Target: ArpU family transcriptional regulator from Abiotrophia (the sequence may be a single domain of it)

Target sequence: MNLFAQLDERATKKRVRSVLEQYRTLKRIAKEPFNSQVTAVYSFEPRSYTGGVSKPIEKHIVRQQAAAREIGFIEEGLSHMENPEQRRILYEKYFDWAQKSDISIYMDLDMSETEFYREVEKALFAYAEVYKSGALLQFKNEASFEDWFGELFE

Starting binder sequence: MSKKKKIKKIKKEIKELQKASYKVVNKAQKQFDKGEISDEDYSEVMEIIVEGAQELKEKLKKLE

Backbone model:
């Protein structure tokens, strides 16, 4: 029996999907170039008031740092998946910069459409087990929490 | 105190942690579903629970 058979699989997978769907947006935010030539120009221009140019730069840097931290957690979760096929499926679907269509992905993996989506669902749930020490796991009731909690002592 | 009594005390502490942890997790799950806390806030709750459990596991291991 799967150790997490008593979890709310549907709710857990929904949360995982939501997190992974943000990955590419976060990558753009973290890697989005701040125009260094425009910044250099403003840095040399005299200003009659404080903070106008520096505030956009500081705000941009804080936003990039927050995105970089979350990217780190998302990538760490992927790297901790034990099943290499599941890891590859999630990489192709959510991480790969190429953004291949689902059809292109399952054709490249030599899977049927039905097989692919079945394996995606399994991979999403497996990802929840490793993301931030199980931070996305949801429990149907106290009994399922107790089972999970007990496993921490095995 | 004997080793056997120490083990019983730690096992009681584990049960107490389990009960308290479920109450906190249940509340955090509801807050997260409502958008009142972030993914990071929820994960901190879970990490604290895992750390507390690990501490008790290590104590028990030293006596066994």
């Amino acid at each position: 029996m799967n150790l997490f058979a008593q979890l709310d699989e549907r709710a857990t997978k929904k949360r995982v999907r939501s997190v992974l769907e943000q990955y590419r947006t976060l990558k753009r935010i973290a890697k989005e170039p701040f125009n260094s030539q425009v910044t250099a120009v403003y840095s040399f221009e005299p200003r009659s008031y404080t903070g106008g140019v520096s505030k956009p730069i500081e705000k941009h840097i804080v936003r990039q740092q927050a995105a970089a931290r979350e990217i780190g957690f998302i990538e760490e979760g992927l790297s901790h998946m034990e099943n290499p096929e599941q890891r590859r499926i999630l990489y192709e679907k959510y991480f790969d910069w190429a953004q291949k269509s689902d059809i292109s992905i399952y054709m490249d993996l030599d899977m049927s459409e039905t097989e692919f989506y079945r394996e995606v669902e399994k991979a999403l749930f497996a990802y929840a087990e490793v993301y931030k020490s199980g931070a996305l796991l949801q429990f149907k009731n106290e009994a399922s929490f107790e089972d999970w909690f007990g496993e921490l002592f095995e | 105190m004997s080793k056997k009594k120490k083990i019983k005390k730690i096992k009681k502490e584990i049960k107490e942690l389990q009960k308290a942890s479920y109450k906190v997790v249940n509340k955090a799950q509801k807050q997260f579903d409502k958008g009142e806390i972030s993914d990071e806030d929820y994960s901190e709750v879970m990490e604290i629970i895992v750390e507390g459990a690990q501490e008790l596991k290590e104590k028990l291991k030293k006596l066994e």

Nothing here was tested in the lab: all structures and all effects on binding are computed predictions.

## Candidate 1: D41Q

D41Q, in the binder's second helix, left predicted binding essentially unchanged. The substitution removed a negative charge while keeping a polar side chain. Neither the starting design nor this candidate could be placed on the target with confidence, so there were no reliable contacts to compare. The starting design remained the incumbent.

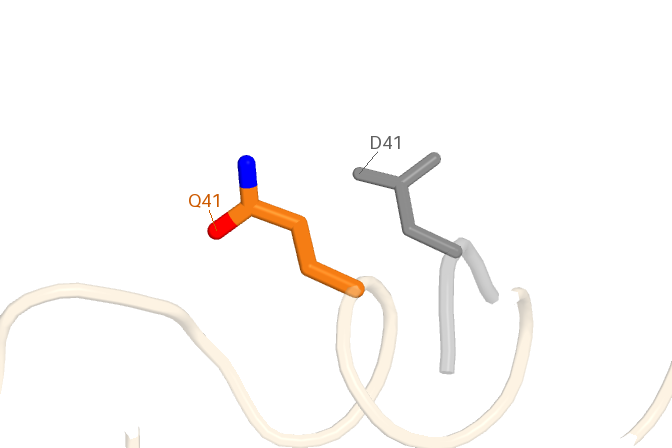
D41Q, with the old side chain in gray and the new one in orange; target residues, blue in these close-ups, are too distant to appear here. Dashes in these pictures mark polar contacts in a single prediction; the description keeps to bonds found in a majority of the models.

## Candidate 2: N26M/E40F

With N26M/E40F, predicted affinity rose sharply. The binder now had a well-defined position on the target. F40, in the second helix, lay against target V19, Q22 and E70, while M26, in the first, only grazed target F139.

A phenyl ring can cover valine and the aliphatic parts of polar side chains, whereas the original glutamate might have been repelled by target E70. That made F40 the likelier contributor, though neither substitution was tested alone. Both were carried forward in the new incumbent.

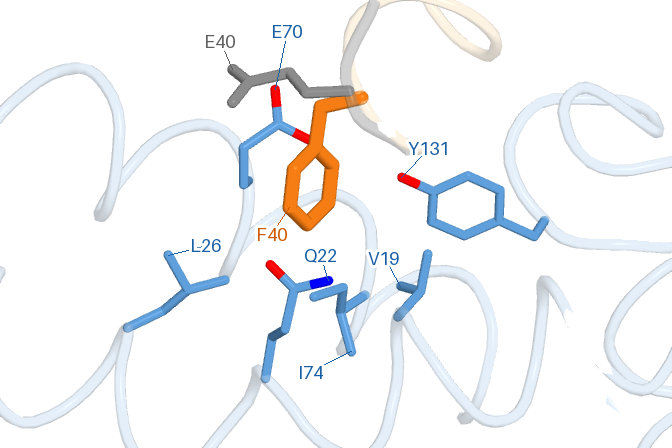
E40F among target V19, Q22, L26, E70, I74 and Y131, with the old binder superimposed on the new pose.

## Candidate 3: M46V

M46V was predicted to weaken binding. From the binder's second helix, methionine had reached target A135, F139 and W148; valine kept A135 and W148 but lost F139. The shorter, branched side chain probably could not fill this largely aromatic site as a long, flexible one did. M46 was retained.

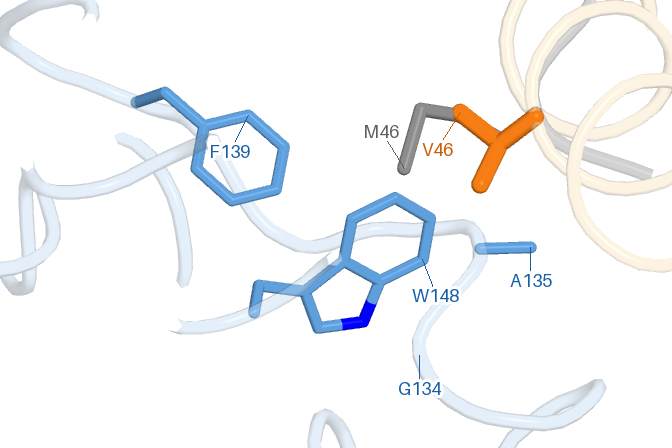
M46V beside target G134, A135, F139 and W148.

## Candidate 4: F32Y/F40M

Computed binding went down steeply with F32Y/F40M. In the binder's first helix, Y32 rested on target R15 as phenylalanine had. In the second, M40 still touched target V19 and E70 but no longer Q22. Losing the broad ring at position 40 was a plausible cause, although a penalty from the added hydroxyl at 32 could not be excluded. Neither substitution was kept.

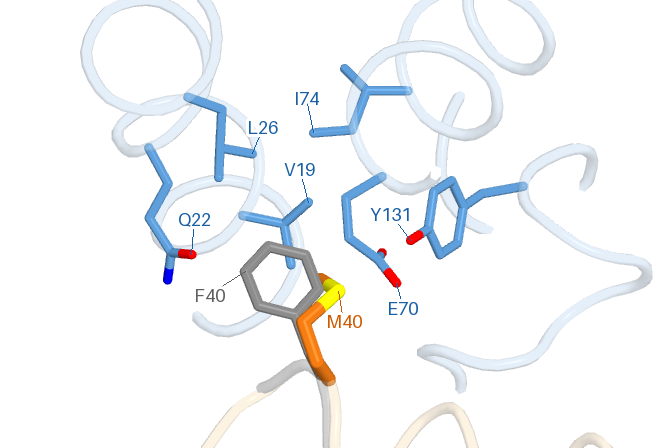
F40M with target V19, Q22, L26, E70, I74 and Y131.

## Candidate 5: Y22F

Y22F made no appreciable difference to predicted affinity. The tyrosine, in the binder's first helix, had lain against target N141, E142 and F145 and formed a hydrogen bond to the E142 backbone. Phenylalanine preserved the packing without that bond, suggesting that the hydroxyl added little. The incumbent stayed as it was.

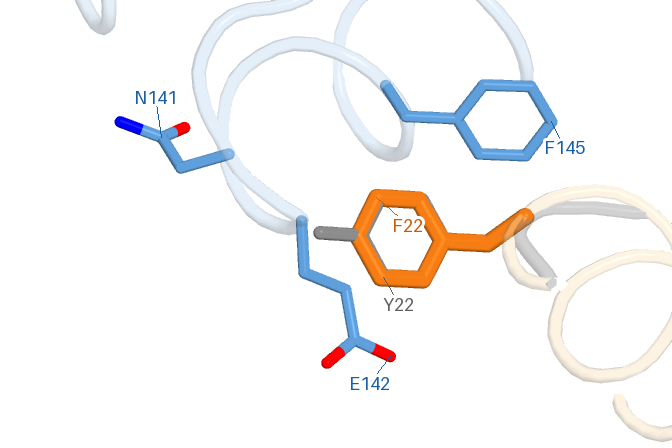
Y22F next to target N141, E142 and F145.

## Candidate 6: S43A

Predicted binding was improved by S43A. Serine, in the binder's second helix, had hydrogen-bonded to target K132 and sat against A135. Alanine made only light contact with target Y131, K132, A135 and L136.

The contacts alone did not account for the gain. Alanine favors a helix more than serine does, and it may also have spared the cost of stripping water from a hydroxyl in a partly nonpolar setting. This candidate became the incumbent.

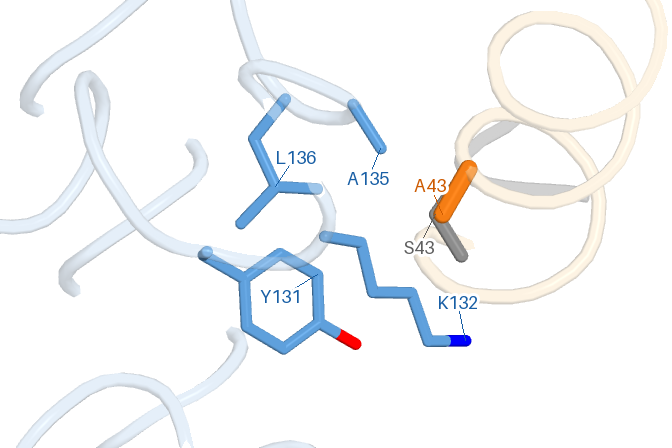
S43A near target Y131, K132, A135 and L136.

## Candidate 7: L17E

After L17E, computed binding stayed about level. Glutamate touched target F149 from the first helix, as leucine had, and binder L56 picked up a contact with target F153. Position 17 may lie near enough to the edge of the interface for the glutamate's methylenes to meet the ring while its charge stays in water. The substitution was not adopted.

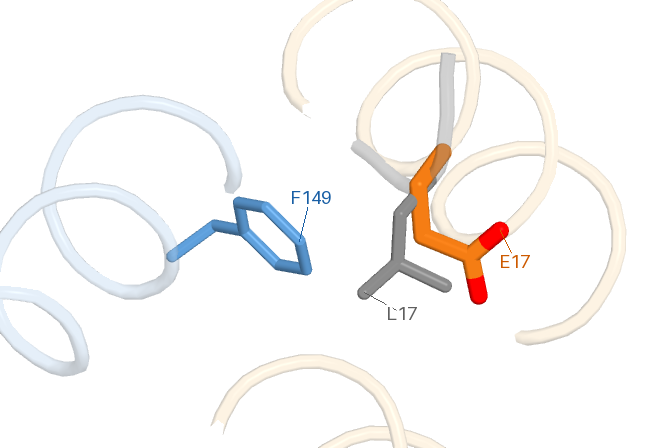
L17E beside target F149.

## Candidate 8: Y22F

Y22F, now in the background containing A43, again left predicted binding unchanged. The ring stayed against target N141, E142 and F145, and the hydrogen bond to the E142 backbone disappeared at no evident cost. The incumbent kept its tyrosine.

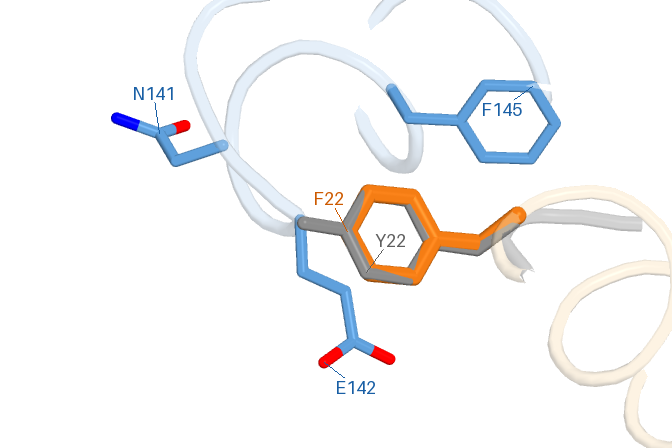
Y22F with target N141, E142 and F145.

## Candidate 9: Q18F

Predicted affinity held roughly steady with Q18F. Glutamine, in the binder's first helix, had touched target E146 and F149, and the phenyl ring extended this to E142 and F145. Elsewhere, binder I14 gained contact with target F149 and binder Y42 with target R15, while binder A53 lost F149. The ring may have redistributed the packing without tightening it. Q18 was retained.

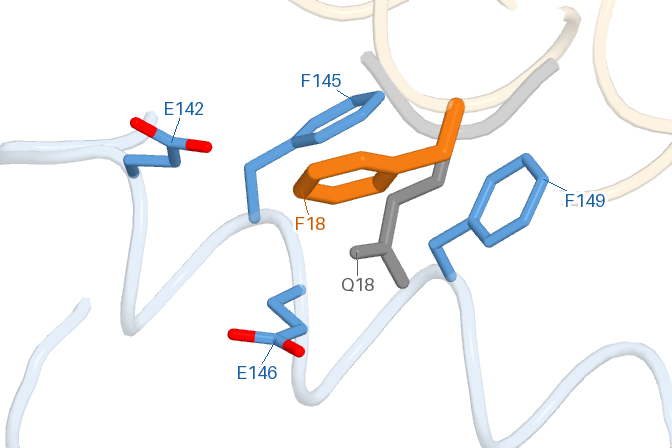
Q18F alongside target E142, F145, E146 and F149.

## Candidate 10: S21E/A53E

S21E/A53E was predicted to weaken binding severely. The candidate could no longer be docked with confidence. In the incumbent, S21 in the first helix had faced target F145, and A53 in the second had nestled against target F149, L152 and F153.

Each substitution put a larger, charged side chain where a small one had met a hydrophobic surface. Crowding and the cost of burying a carboxylate were likely explanations, but the blame could not be divided between the positions. Both substitutions were dropped.

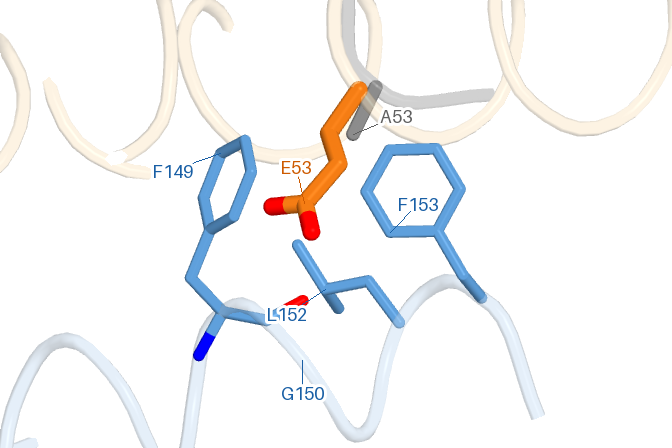
A53E by target F149, G150, L152 and F153, with the variant superimposed on the earlier design's pose.

## Candidate 11: A53M

A53M reduced predicted binding. Methionine met the same target residues as alanine: F149, L152 and F153. Nearby, the hydrogen bond from binder K57 shifted from the backbone of target E154 to that of F153. Since methionine suits a hydrophobic patch chemically, its size was the likelier problem, perhaps nudging the second helix out of place. A53 stayed.

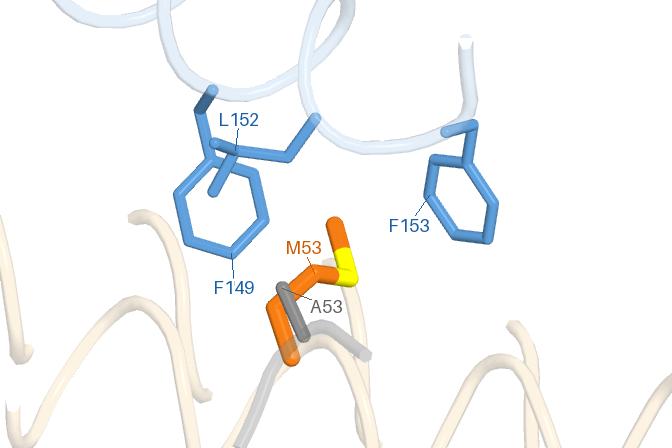
A53M against target F149, L152 and F153.

## Candidate 12: V50I

Computed binding went up with V50I. Valine, in the binder's second helix, had contacted target S133, W148 and L152; isoleucine kept S133 and W148 but lost L152. The extra carbon may have fitted more snugly against the tryptophan, and isoleucine is somewhat better suited to a helix, but the contacts themselves offered no explanation. I50 was carried into the new incumbent.

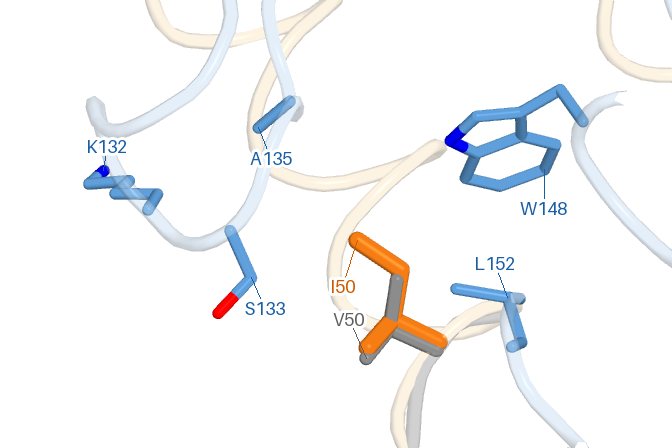
V50I among target K132, S133, A135, W148 and L152.

## Candidate 13: F32V

F32V was predicted to strengthen binding. Valine, in the first helix, still lay against target R15, and its backbone now accepted a hydrogen bond from that arginine. The neighboring binder residue, D33, also formed a new salt bridge with target K14. Removing the bulky ring apparently let this part of the helix settle closer to the target's basic side chains. This candidate replaced the incumbent.

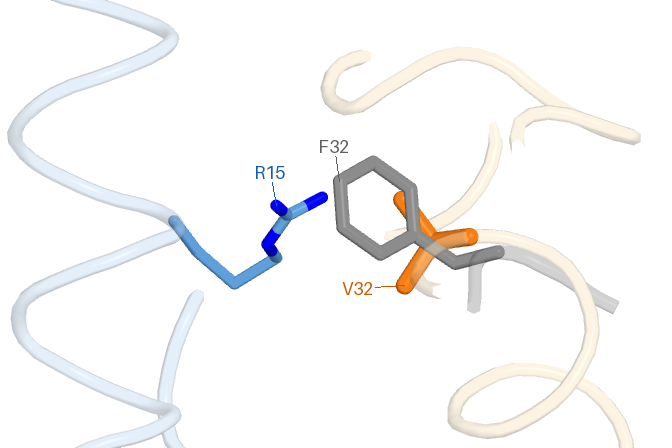
F32V beside target R15.

## Candidate 14: E47V

With E47V, predicted binding was effectively unchanged. Glutamate, in the binder's second helix, had both packed against target K132 and formed a salt bridge with it; valine kept only the packing. Salt bridges exposed to water often contribute little net energy, which may have been the case here. E47 remained in the incumbent.

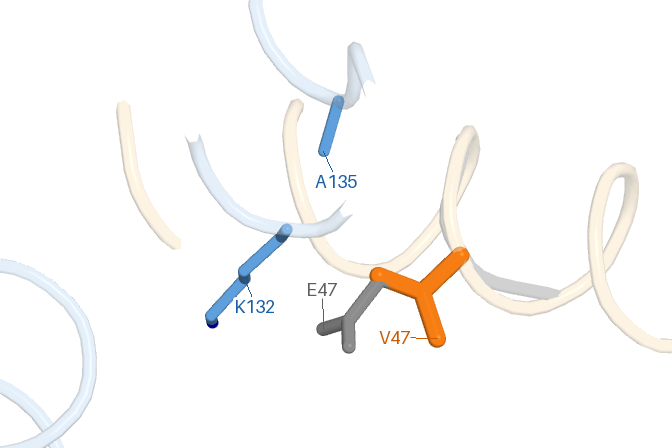
E47V near target K132 and A135.

## Candidate 15: Y22N/A43W

Predicted affinity fell sharply with Y22N/A43W. Binder N22 kept the hydrogen bond to the target E142 backbone and the packing with E142 and F145, but lost N141. Binder W43 pressed against target F73, Y131, A135 and L136, where alanine had made only glancing contacts.

The wider interface shifted too. Binder Q18 gained a hydrogen bond to the target E146 backbone, and binder M26 reached target N141 and E142. However, the V32 hydrogen bond to target R15, the D33 salt bridge with target K14 and the F40 contact with target Q22 all disappeared. Tryptophan may have wedged the binder away from the target helix carrying those residues, though losing the ring at 22 could also have mattered. The incumbent was kept.

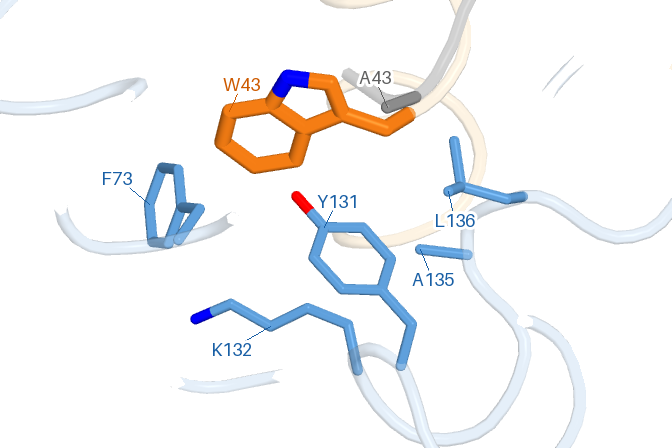
A43W with target F73, Y131, K132, A135 and L136.

## Candidate 16: Y22F

Y22F, tried with I50 and V32 in place, once more left computed binding about the same. Phenylalanine held the contacts with target N141, E142 and F145 and gave up the hydrogen bond to the E142 backbone. The hydroxyl thus appeared dispensable in every background tested, and the incumbent was not replaced.

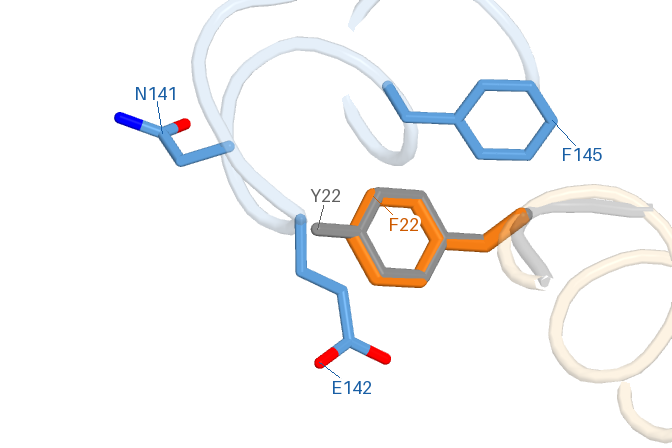
Y22F against target N141, E142 and F145.

## The resulting design

The best design was candidate 13, carrying N26M/F32V/E40F/S43A/V50I. Its predicted binding was far stronger than that of the starting design, and its interface was modelled with confidence.

Final sequence: MSKKKKIKKIKKEIKELQKASYKVVMKAQKQVDKGEISDFDYAEVMEIIIEGAQELKEKLKKLE

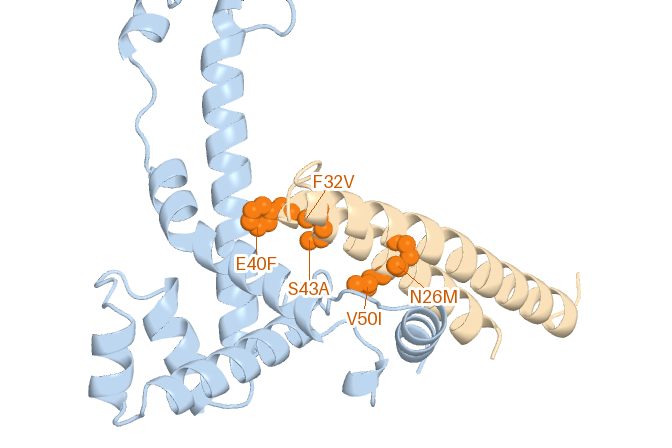
The final complex, with the target in pale blue, the binder in pale orange and the side chains that differ from the start as orange spheres.

## What the target wants

The predictions favored a binder whose helices covered the target's hydrophobic F139, F145, W148, F149, L152 and F153. Binder I14, L17, Q18, S21, Y22, V25, M46, I49, I50 and A53 supplied that cover. Fit appeared to matter more than bulk: long methionine was preferred to valine at 46, isoleucine to valine at 50, and small alanine to methionine at 53. Either aromatic ring served at 22.

At a second patch, binder F40 lay against target V19, Q22, L26, E70 and I74. The predictions supported keeping phenylalanine there, although it was only ever changed together with another residue. Nearby, they favored alanine at 43 and a compact valine at 32, with acidic D33 and D39 pairing with target K14 and R15. Binder Q29, Y42 and K57 added hydrogen bonds to the target backbone, but were never varied.

The models argued against extra bulk at 53 and, on evidence from paired substitutions only, against glutamates at 21 and 53 or tryptophan at 43 combined with asparagine at 22. Positions 17, 18 and 47 tolerated quite different side chains, and adding contacts did not by itself raise predicted affinity.